Substitutions in an antibody Fv directed at Trichinella major sperm protein

The starting design is an antibody Fv that sits against the strands and neighbouring loops of the major sperm protein of Trichinella, mainly through VH.

Target sequence, possibly a single domain: MEKNSEEIAVIPKGDIWLNWPCLGDQVTNMQIINTGNRPLAWQLSSNHEERYQFMPSRGSLLGNSSVKVCITVKAFSLEAENLELIDDEIIVQWVEDREQRAKFNPKLFDQAKAKWKSVRVRYNA

Starting design: VH: EVQLVESGGGLVQPGGSLRLSCAASGFSSLILETHWVRQAPGKGLEWVASINLNSGISSYADSVKGRFTISADTSKNTAYLQMNSLRAEDTAVYYCARIHAGGSGDSENAIYFKYWGQGTLVTVSS VL: DIQMTQSPSSLSASVGDRVTITCRASQSDIEPLAWYQQKPGKAPKLLIYSADELKSGVPSRFSGSRSGTDFTLTISSLQPEDFATYYCQQSDDTPTFGQGTKVEIK

A model of the two together, with the target as the first chain:
């Protein structure tokens, strides 16, 4: 009896941890892994686009391949935001690329309902 | 600063039509889906419809299939609910709600209504 | 179709009481589940997601748990601002809410 397993894995598997205070830009990495055999198109977003920059922010992943994403976090003030109230998330969306091309095609997201997974961002005090 | 504002509610006769709007502001990130949830006076919450904002793929509760149509104009950051063949049991406060993929861990496609408007009243009565 | 049966439909309690609300799923593989608080004339407010994770800013007196198909919301020491109606919601392809539990002042 086989279950449909997850298609995308993210490293780290838990939360992404950054340092507090965030007085200057911080850089960290995440890895997005296509664990299946079918090519996927993927894209990243955040509920705080003003803080988080991704390089790359979108792309294609052939079956059983991965990509490393550089995350840059812009400096920001805590006094306007309580540290315990931070709810920052990074969202991975993906769709199947049925043409099996290695190049990103953004129209695939117009043609299918994307799946998604989120990763919480936390700050060490 | 994140805000959802419903409009278009009012009084309508049975068999009539009404179009609701849900205007979003303060969202700086990709929004996955917009949903409509209604609440009849003195009653509980009932999910009505959803639309994926990228693909336009929609879903409906059985109670409204064939009568209601959800749509979105992402350039205006606005979703719509076209309600036709209205019945007395459609009388409710209509909320729009948006998800933001929430939580940590391995859950895929979780639907948590993190953002809600204040609602718009639809009354279907002679 | 997944049905959520919420109990009790209402309860009366005093400030300081421990309050427990349950939601039972008709099927055994429901996840994730959310809990909402709604005050009169207001939109619902998300309290708990994934059955037991508190949303940021929600007081620690709120907690969620799961045992099989039974989901529980607990308020360990009821406060005046907690008198409201509470809803569970399964977050499957088509969201479904429980019928609600009204928590009233005794």
């Amino acid at each position: 009896m086989e279950k449909n397993s997850e298609e995308i894995a993210v490293i780290p598997k838990g939360d992404i941890w950054l340092n507090w205070p965030c007085l200057g830009d911080q850089v960290t990495n995440m890895q997005i892994i296509n664990t299946g055999n079918r090519p996927l198109a993927w894209q990243l977003s955040s509920n705080h686009e003003e803080r988080y920059q991704f390089m790359p922010s979108r792309g294609s992943l052939l079956g059983n391949s991965s990509v490393k994403v550089c995350i840059t976090v812009k400096a920001f003030s805590l006094e306007a935001e309580n540290l315990e109230l931070i709810d920052d998330e990074i969202i991975v969306q993906w769709v199947e690329d049925r043409e099996q091309r290695a190049k990103f095609n953004p129209k695939l997201f117009d043609q299918a309902k994307a799946k998604w997974k989120s990763v919480r961002v936390r700050y060490n005090a | 600063e994140v805000q959802l504002v419903e409009s278009g509610g009012g009084l309508v006769q049975p068999g009539g039509s009404l179009r609701l709007s849900c205007a979003a502001s303060g969202f700086s990130s990709l929004i996955l889906e917009t949903h409509w949830v209604r609440q009849a006076p003195g009653k509980g919450l009932e999910w009505v419809a959803s639309i994926n904002l990228n693909s336009g793929i929609s879903s409906y509760a059985d109670s409204v299939k064939g009568r209601f149509t959800i749509s979105a104009d992402t350039s205006k950051n606005t979703a719509y609910l076209q309600m036709n063949s209205l019945r007395a049991e459609d009388t409710a406060v209509y909320y729009c709600a948006r998800i933001h993929a929430g939580g940590s861990g391995d859950s895929e496609n979780a639907i948590y209504f993190k953002y809600w408007g204040q609602g718009t009243l639809v009354t279907v009565s002679s | 179709d997944i049905q959520m049966t919420q109990s009790p439909s209402s309860l009366s309690a005093s400030v300081g009481d421990r309050v427990t609300i349950t939601c039972r799923a008709s099927q055994s593989d429901i996840e994730p589940l959310a809990w909402y608080q709604q005050k009169p004339g207001k939109a619902p407010k998300l309290l708990i997601y994934s059955a037991d994770e508190l949303k940021s800013g929600v007081p620690s007196r709120f907690s969620g748990s799961r045992s099989g198909t039974d989901f529980t919301l607990t308020i360990s020491s009821l406060q005046p601002e907690d008198f409201a109606t509470y809803y569970c919601q399964q977050s499957d392809d088509t969201p479904t809410f429980g019928q609600g539990t009204k928590v009233e002042i005794k």

All structures are computed, and every statement about binding is a prediction drawn from a modelled interface, not a measurement. Numbering is sequential along each chain.

CDR-H3 runs along target Lys115 to Ser118, and VH Leu32, Glu33, Ile99 and Asn109 gather around target Trp116. Salt bridges join VH Glu33 to target Lys113, VH Lys114 to target Asp87, and VL Glu53 to target Arg120. Each step alters the best design so far, called the template.

1. The variant assessed is VH L30I with VL D29I, and its predicted binding is stronger than that of the starting design. VH Leu30 in CDR-H1 only grazes the target, whereas Ile30 rests against target Ser45, Ser46, Asn47 and Ile91. VH Ser104 gains a hydrogen bond to the target Arg120 backbone, while VH Ser29 stops packing against target Glu49. VL position 29 has no steady contact either way. The isoleucine packing may help, but neither substitution is isolated. Both enter the template.

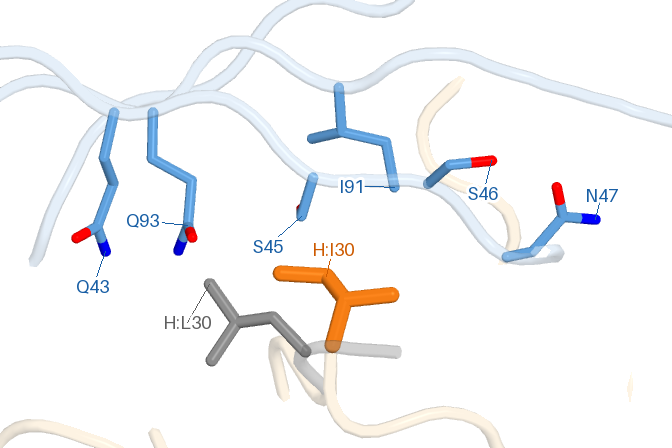
VH L30I is shown with the old side chain in gray, the new in orange, and target residues, including Ser45, Asn47 and Ile91, in blue. The close-ups each come from a single predicted structure, whose polar contacts are dashed; the discussion ignores those that don't recur across predictions.

2. The binder is altered by VH S29D and I111M, and its predicted grip loosens greatly. In the template, VH Ser29 hydrogen-bonds to target Glu49 and VH Ile111 lies against target Trp116. The variant cannot be placed reliably, so repulsion between aspartate and the glutamate is only a possible cause. The template stands.

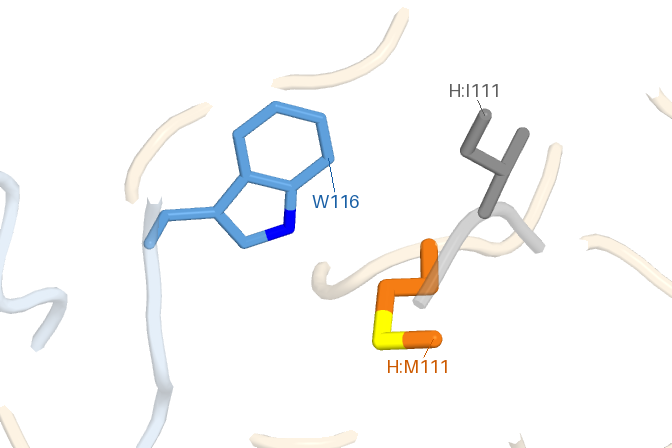
VH I111M is overlaid on the template's pose beside target Trp116.

3. For VH G103N with VL D92N, the predicted change in binding is a decrease. VH Asn103 in CDR-H3 makes only glancing contacts, and VL position 92 loses its faint touch on target Lys3. The loop gains backbone bonds to target Ser118, but VH Ser104 loses its bonds to target Asp15 and Arg120, and VH Ser29 its bond to target Glu49. Glycine may permit a better loop shape. Neither substitution is kept.

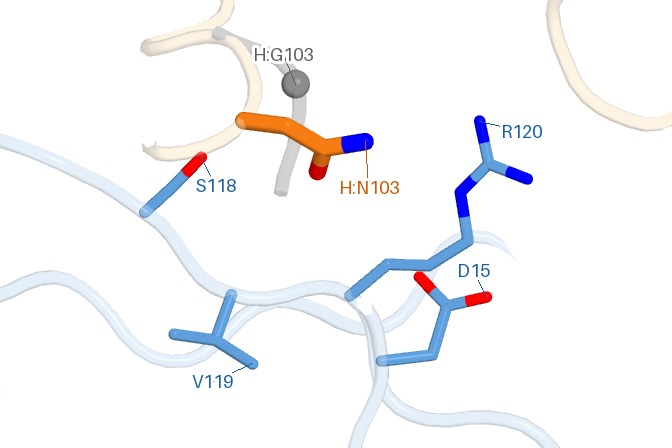
VH G103N appears with target Asp15, Ser118, Val119 and Arg120.

4. The pair VH N52S and E108V roughly matches the template in predicted binding. VH Val108 keeps the packing against target Trp94 and Lys117, adds Lys115 and removes a like charge near Glu7, but forfeits glutamate's bonds to the target Glu7 and Ile8 backbone. In CDR-H2, the shorter Ser52 scarcely reaches target Lys113, while VH Asn54 gains bonds to the target backbone. Gains and losses may cancel, and the template is unchanged.

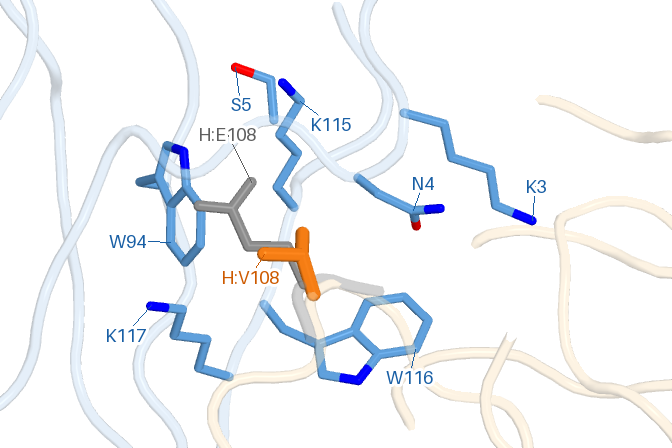
VH E108V is shown near target Trp94, Lys115 and Lys117.

5. The variant carrying VH I30L and S104D is predicted to bind more strongly than the template. The restored VH Leu30 has no steady contact. VH Asp104 skims target Lys13, Gly14 and Ser118, giving up serine's bonds to target Asp15 and Arg120. The gains lie elsewhere in CDR-H1, where Ser28 and Ser29 engage target Glu49 and Leu32 reaches target Ile91. Aspartate may also suit the nearby lysine's charge, though credit cannot be assigned. Both substitutions are carried forward, so the Ile30 packing appears dispensable.

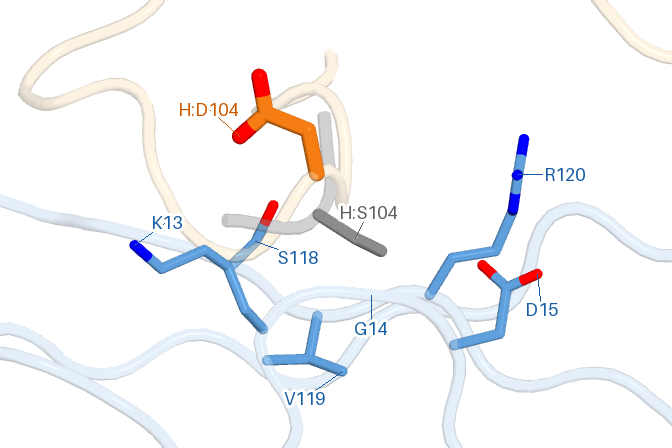
VH S104D appears with target Lys13, Gly14, Asp15 and Ser118.

6. VH E33M and VL S28A are introduced, and the modelled grip becomes much looser. VH Glu33 pairs with target Lys113 and lies against Trp116 in the template, while VL Ser28 has no steady contact. No dependable pose emerges for the variant. Methionine cannot form the salt bridge, which is a plausible cause. Both substitutions are dropped.

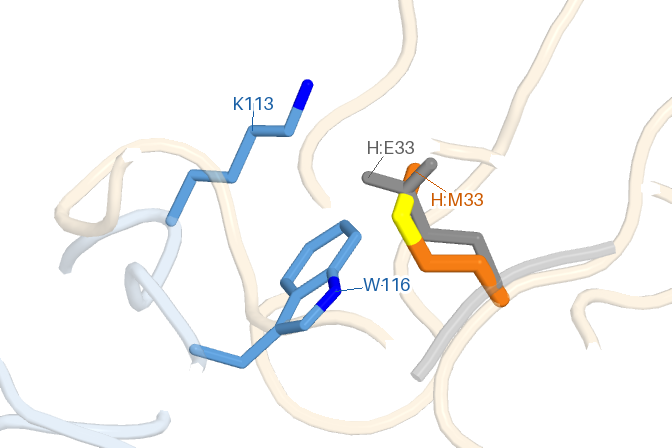
VH E33M is overlaid on the template's pose with target Lys113 and Trp116.

7. For VH L32V with VL I30E, computed binding shows a large decrease. VH Leu32 spans target Ile91, Gln93 and Trp116, whereas valine holds no steady contact, probably because it is too short. VL position 30 shifts from target Lys3 to Glu2, and hydrogen bonds to target Glu49 and Glu89 disappear elsewhere. The template is retained.

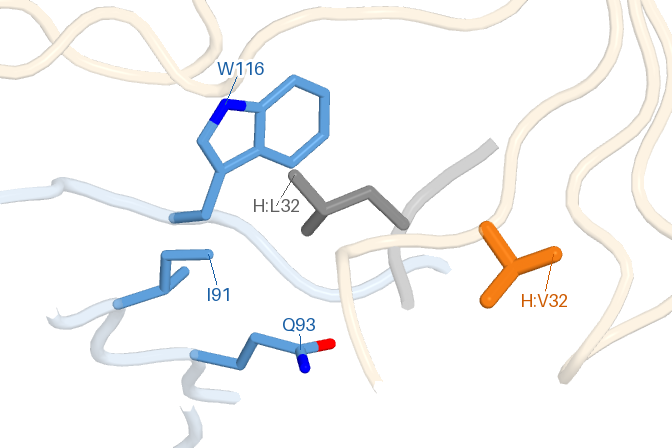
VH L32V is shown with target Ile91, Gln93 and Trp116.

8. The pair VH S29T and E108V outperforms the template in predicted binding. VH Thr29 still rests on target Glu49 but lacks serine's bond to the target Ser46 backbone. VH Val108 adds target Lys115 to the contacts with Trp94 and Lys117. An aromatic ring and lysine's hydrocarbon stems plausibly suit valine. However, E108V brings no net gain in step 4, so its partner substitution or the template also matters. Both substitutions are adopted.

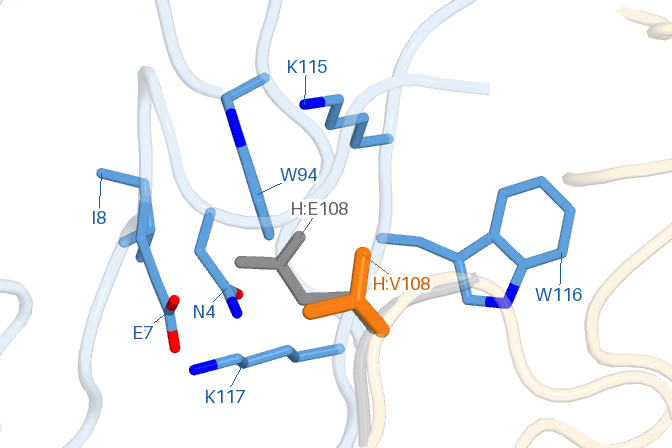
VH E108V appears among target Glu7, Trp94, Lys115 and Lys117.

9. The variant assessed is VH G103S with V108G, and its predicted binding is far weaker than the template's. VH Gly103 bonds through its backbone to target Ser118 and Arg120, while serine merely brushes that strand. VH Gly108 gains a backbone bond to target Trp116 but loses valine's packing. VH residues 100 to 102 also lose bonds to target Asp87 and Glu89, suggesting that CDR-H3 shifts. Neither substitution is kept.

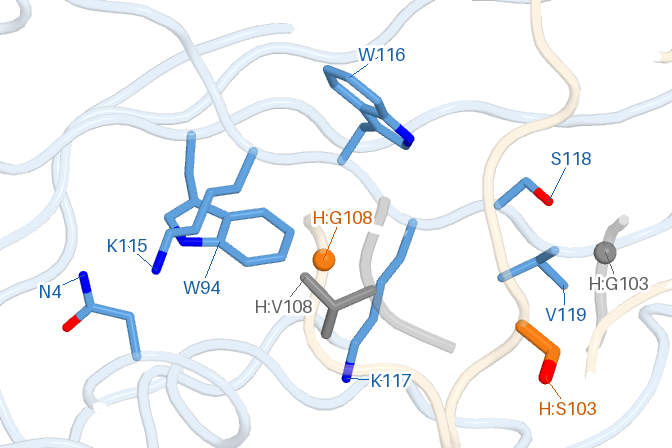
VH V108G and G103S are shown with target Trp94 and Lys115 to Val119.

10. The binder is altered by VH S28L and A110R, and its predicted grip loosens. Leucine lacks the hydroxyl with which VH Ser28 bonds to the target Glu49 backbone, and finds no other steady contact. VH Arg110 simply keeps alanine's backbone bond to target Trp116. VH His100 loses its bond to target Asp87, and a new bond from VH Asp106 to target Lys117 apparently does not compensate. The template stands.

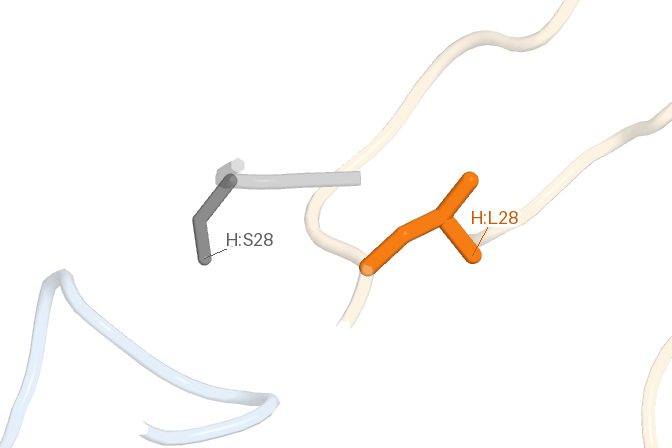
VH S28L is shown with the old binder laid onto the new pose and no target residue close enough to draw.

11. For VH H100R with G103S, the predicted change is a large decrease in binding. In the template, VH His100 bonds to target Asp87 and Glu89, and VH Gly103 to target Ser118 and Arg120. Arginine might seem suited to the acidic pair, but the variant has no reliable placement. G103S also features in step 9, so arginine cannot be singled out. Both are discarded.

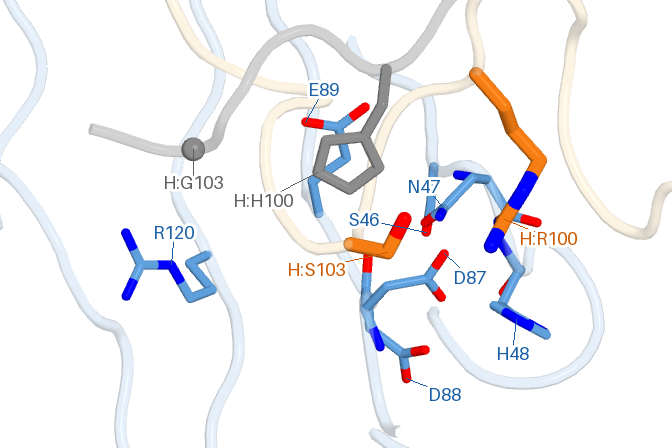
VH H100R and G103S are overlaid on the template's pose near target Asp87, Glu89 and Arg120.

12. The pair VH S55F and A101H falls far below the template in predicted binding. VH Ser55 in CDR-H2 lightly touches the target around Ala112, and the VH Ala101 backbone bonds to target Glu89. Both replacements are bulky and may crowd the interface, but the variant's pose is too uncertain to show this. The template is unchanged.

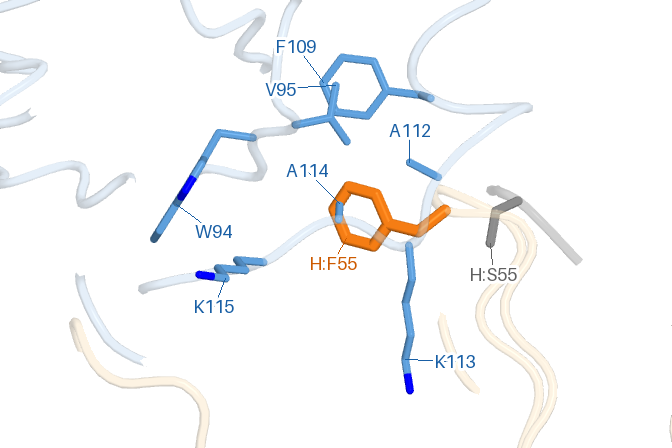
VH S55F is overlaid on the template's pose near target Phe109, Ala112 and Lys113.

13. The variant carrying VH A101D and VL Y49F is predicted to bind far more weakly, and has no trustworthy pose. Aspartate would bring a negative charge close to target Glu89, which may repel it. VL Tyr49, in the framework, only grazes target Arg120 in the template, so losing its hydroxyl seems the less likely cause. Neither is kept.

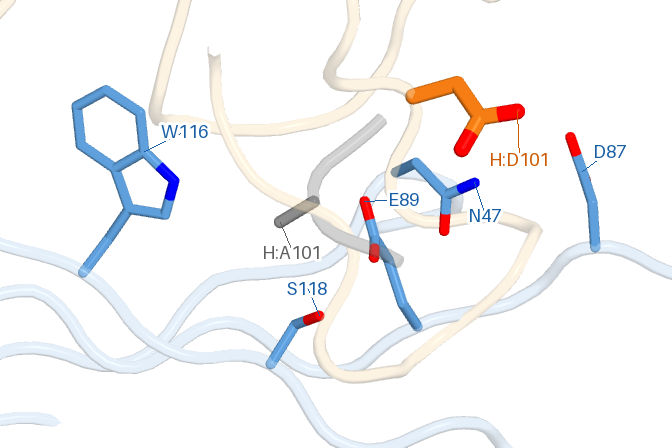
VH A101D is overlaid on the template's pose with target Asp87, Glu89 and Trp116.

14. VH A101I and VL D92S are introduced, and the modelled grip loosens sharply. VH Ile101 lies against target Ile91, Trp116 and Ser118 but lacks alanine's backbone bond to target Glu89. VH Leu32 loses target Ile91, VH His100 its bond to target Asp87, and VL position 92 its slight contact with target Lys3. The added bulk may displace more useful interactions. The template is retained.

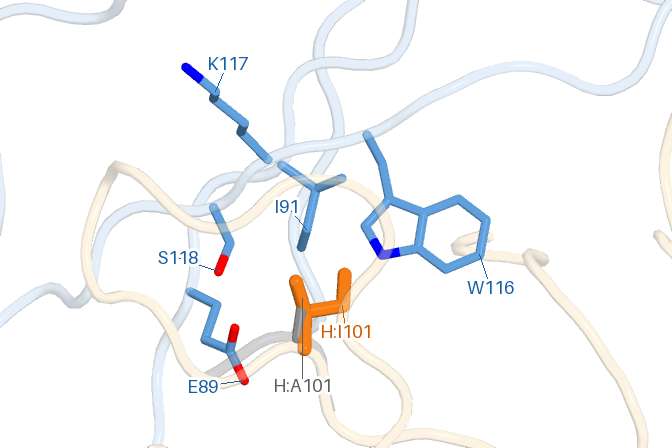
VH A101I appears with target Glu89, Ile91, Trp116 and Ser118.

15. For VH G105R with VL S56P, computed binding decreases steeply. VH Gly105 pairs with the target Ser118 backbone, whereas arginine makes no lasting contact, and CDR-H3 also loses bonds to target Asp87, Glu89 and Arg120. In CDR-L2, Pro56 stays against target Leu85 and adds Asp87, but cannot donate serine's hydrogen bond to the target Ile86 backbone. Either substitution could be responsible, and both are dropped.

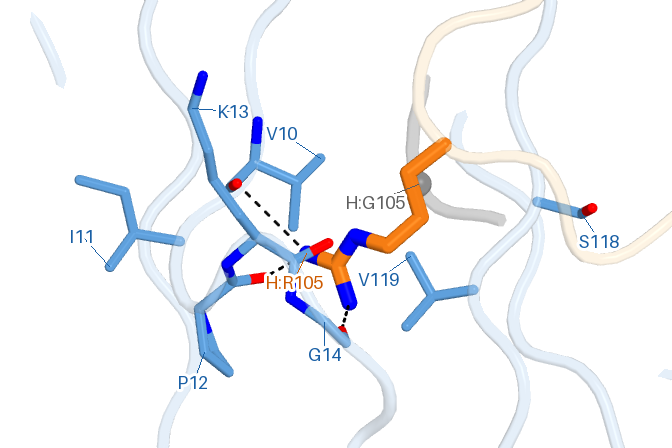
VH G105R is shown near target Lys13, Gly14 and Ser118.

16. The pair VH I99Y and VL Y49Q greatly underperforms the template in predicted binding. VH position 99 still meets target Trp116 and VL position 49 still skims target Arg120, so their own contacts do not explain the result. Despite some new contacts elsewhere, VH Leu32, Glu33 and Asn52 lose their packing against target Ile91, Trp116 and Lys113 respectively, perhaps because tyrosine crowds the site. The template stands.

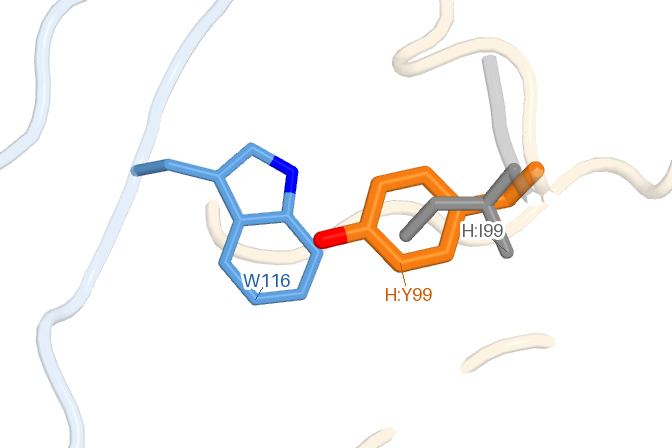
VH I99Y is shown beside target Trp116.

The best design is that of step 8, carrying VH S29T, S104D and E108V together with VL D29I. It is predicted to bind far more strongly than the start, and its interface is modelled with confidence.

Final design: VH: EVQLVESGGGLVQPGGSLRLSCAASGFSTLILETHWVRQAPGKGLEWVASINLNSGISSYADSVKGRFTISADTSKNTAYLQMNSLRAEDTAVYYCARIHAGGDGDSVNAIYFKYWGQGTLVTVSS VL: DIQMTQSPSSLSASVGDRVTITCRASQSIIEPLAWYQQKPGKAPKLLIYSADELKSGVPSRFSGSRSGTDFTLTISSLQPEDFATYYCQQSDDTPTFGQGTKVEIK

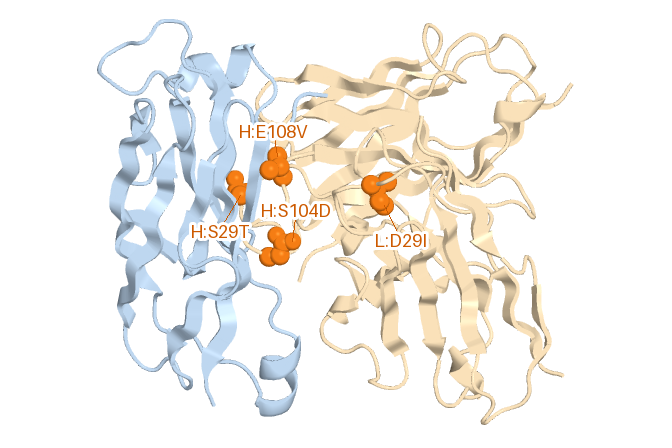
The final complex shows the target in pale blue, the binder in pale orange, and side chains that differ from the start as orange spheres.

The predictions favor a binder that surrounds target Trp116 and lays the CDR-H3 backbone along the strand running to Arg120. Because substitutions come in pairs, preferences at single positions are inferences. Around the tryptophan, these are leucine's reach at VH 32, isoleucines at VH 99 and 111, and an acid at VH 33 for target Lys113. Small residues at VH 101, 103 and 105 appear to preserve backbone bonds to target Glu89, Ser118 and Arg120, while VH His100 and Lys114 engage the acidic patch at target Asp87 and Glu89. At the edges, the favored design has valine at VH 108 against target Trp94, aspartates at VH 104 and 106 near target Lys13, and hydrogen-bonding serines at VH 28 and VL 56. The predictions disfavor added bulk in CDR-H3, acids beside target Glu49 or Glu89, and new packing gained at the cost of the loop's hydrogen bonds.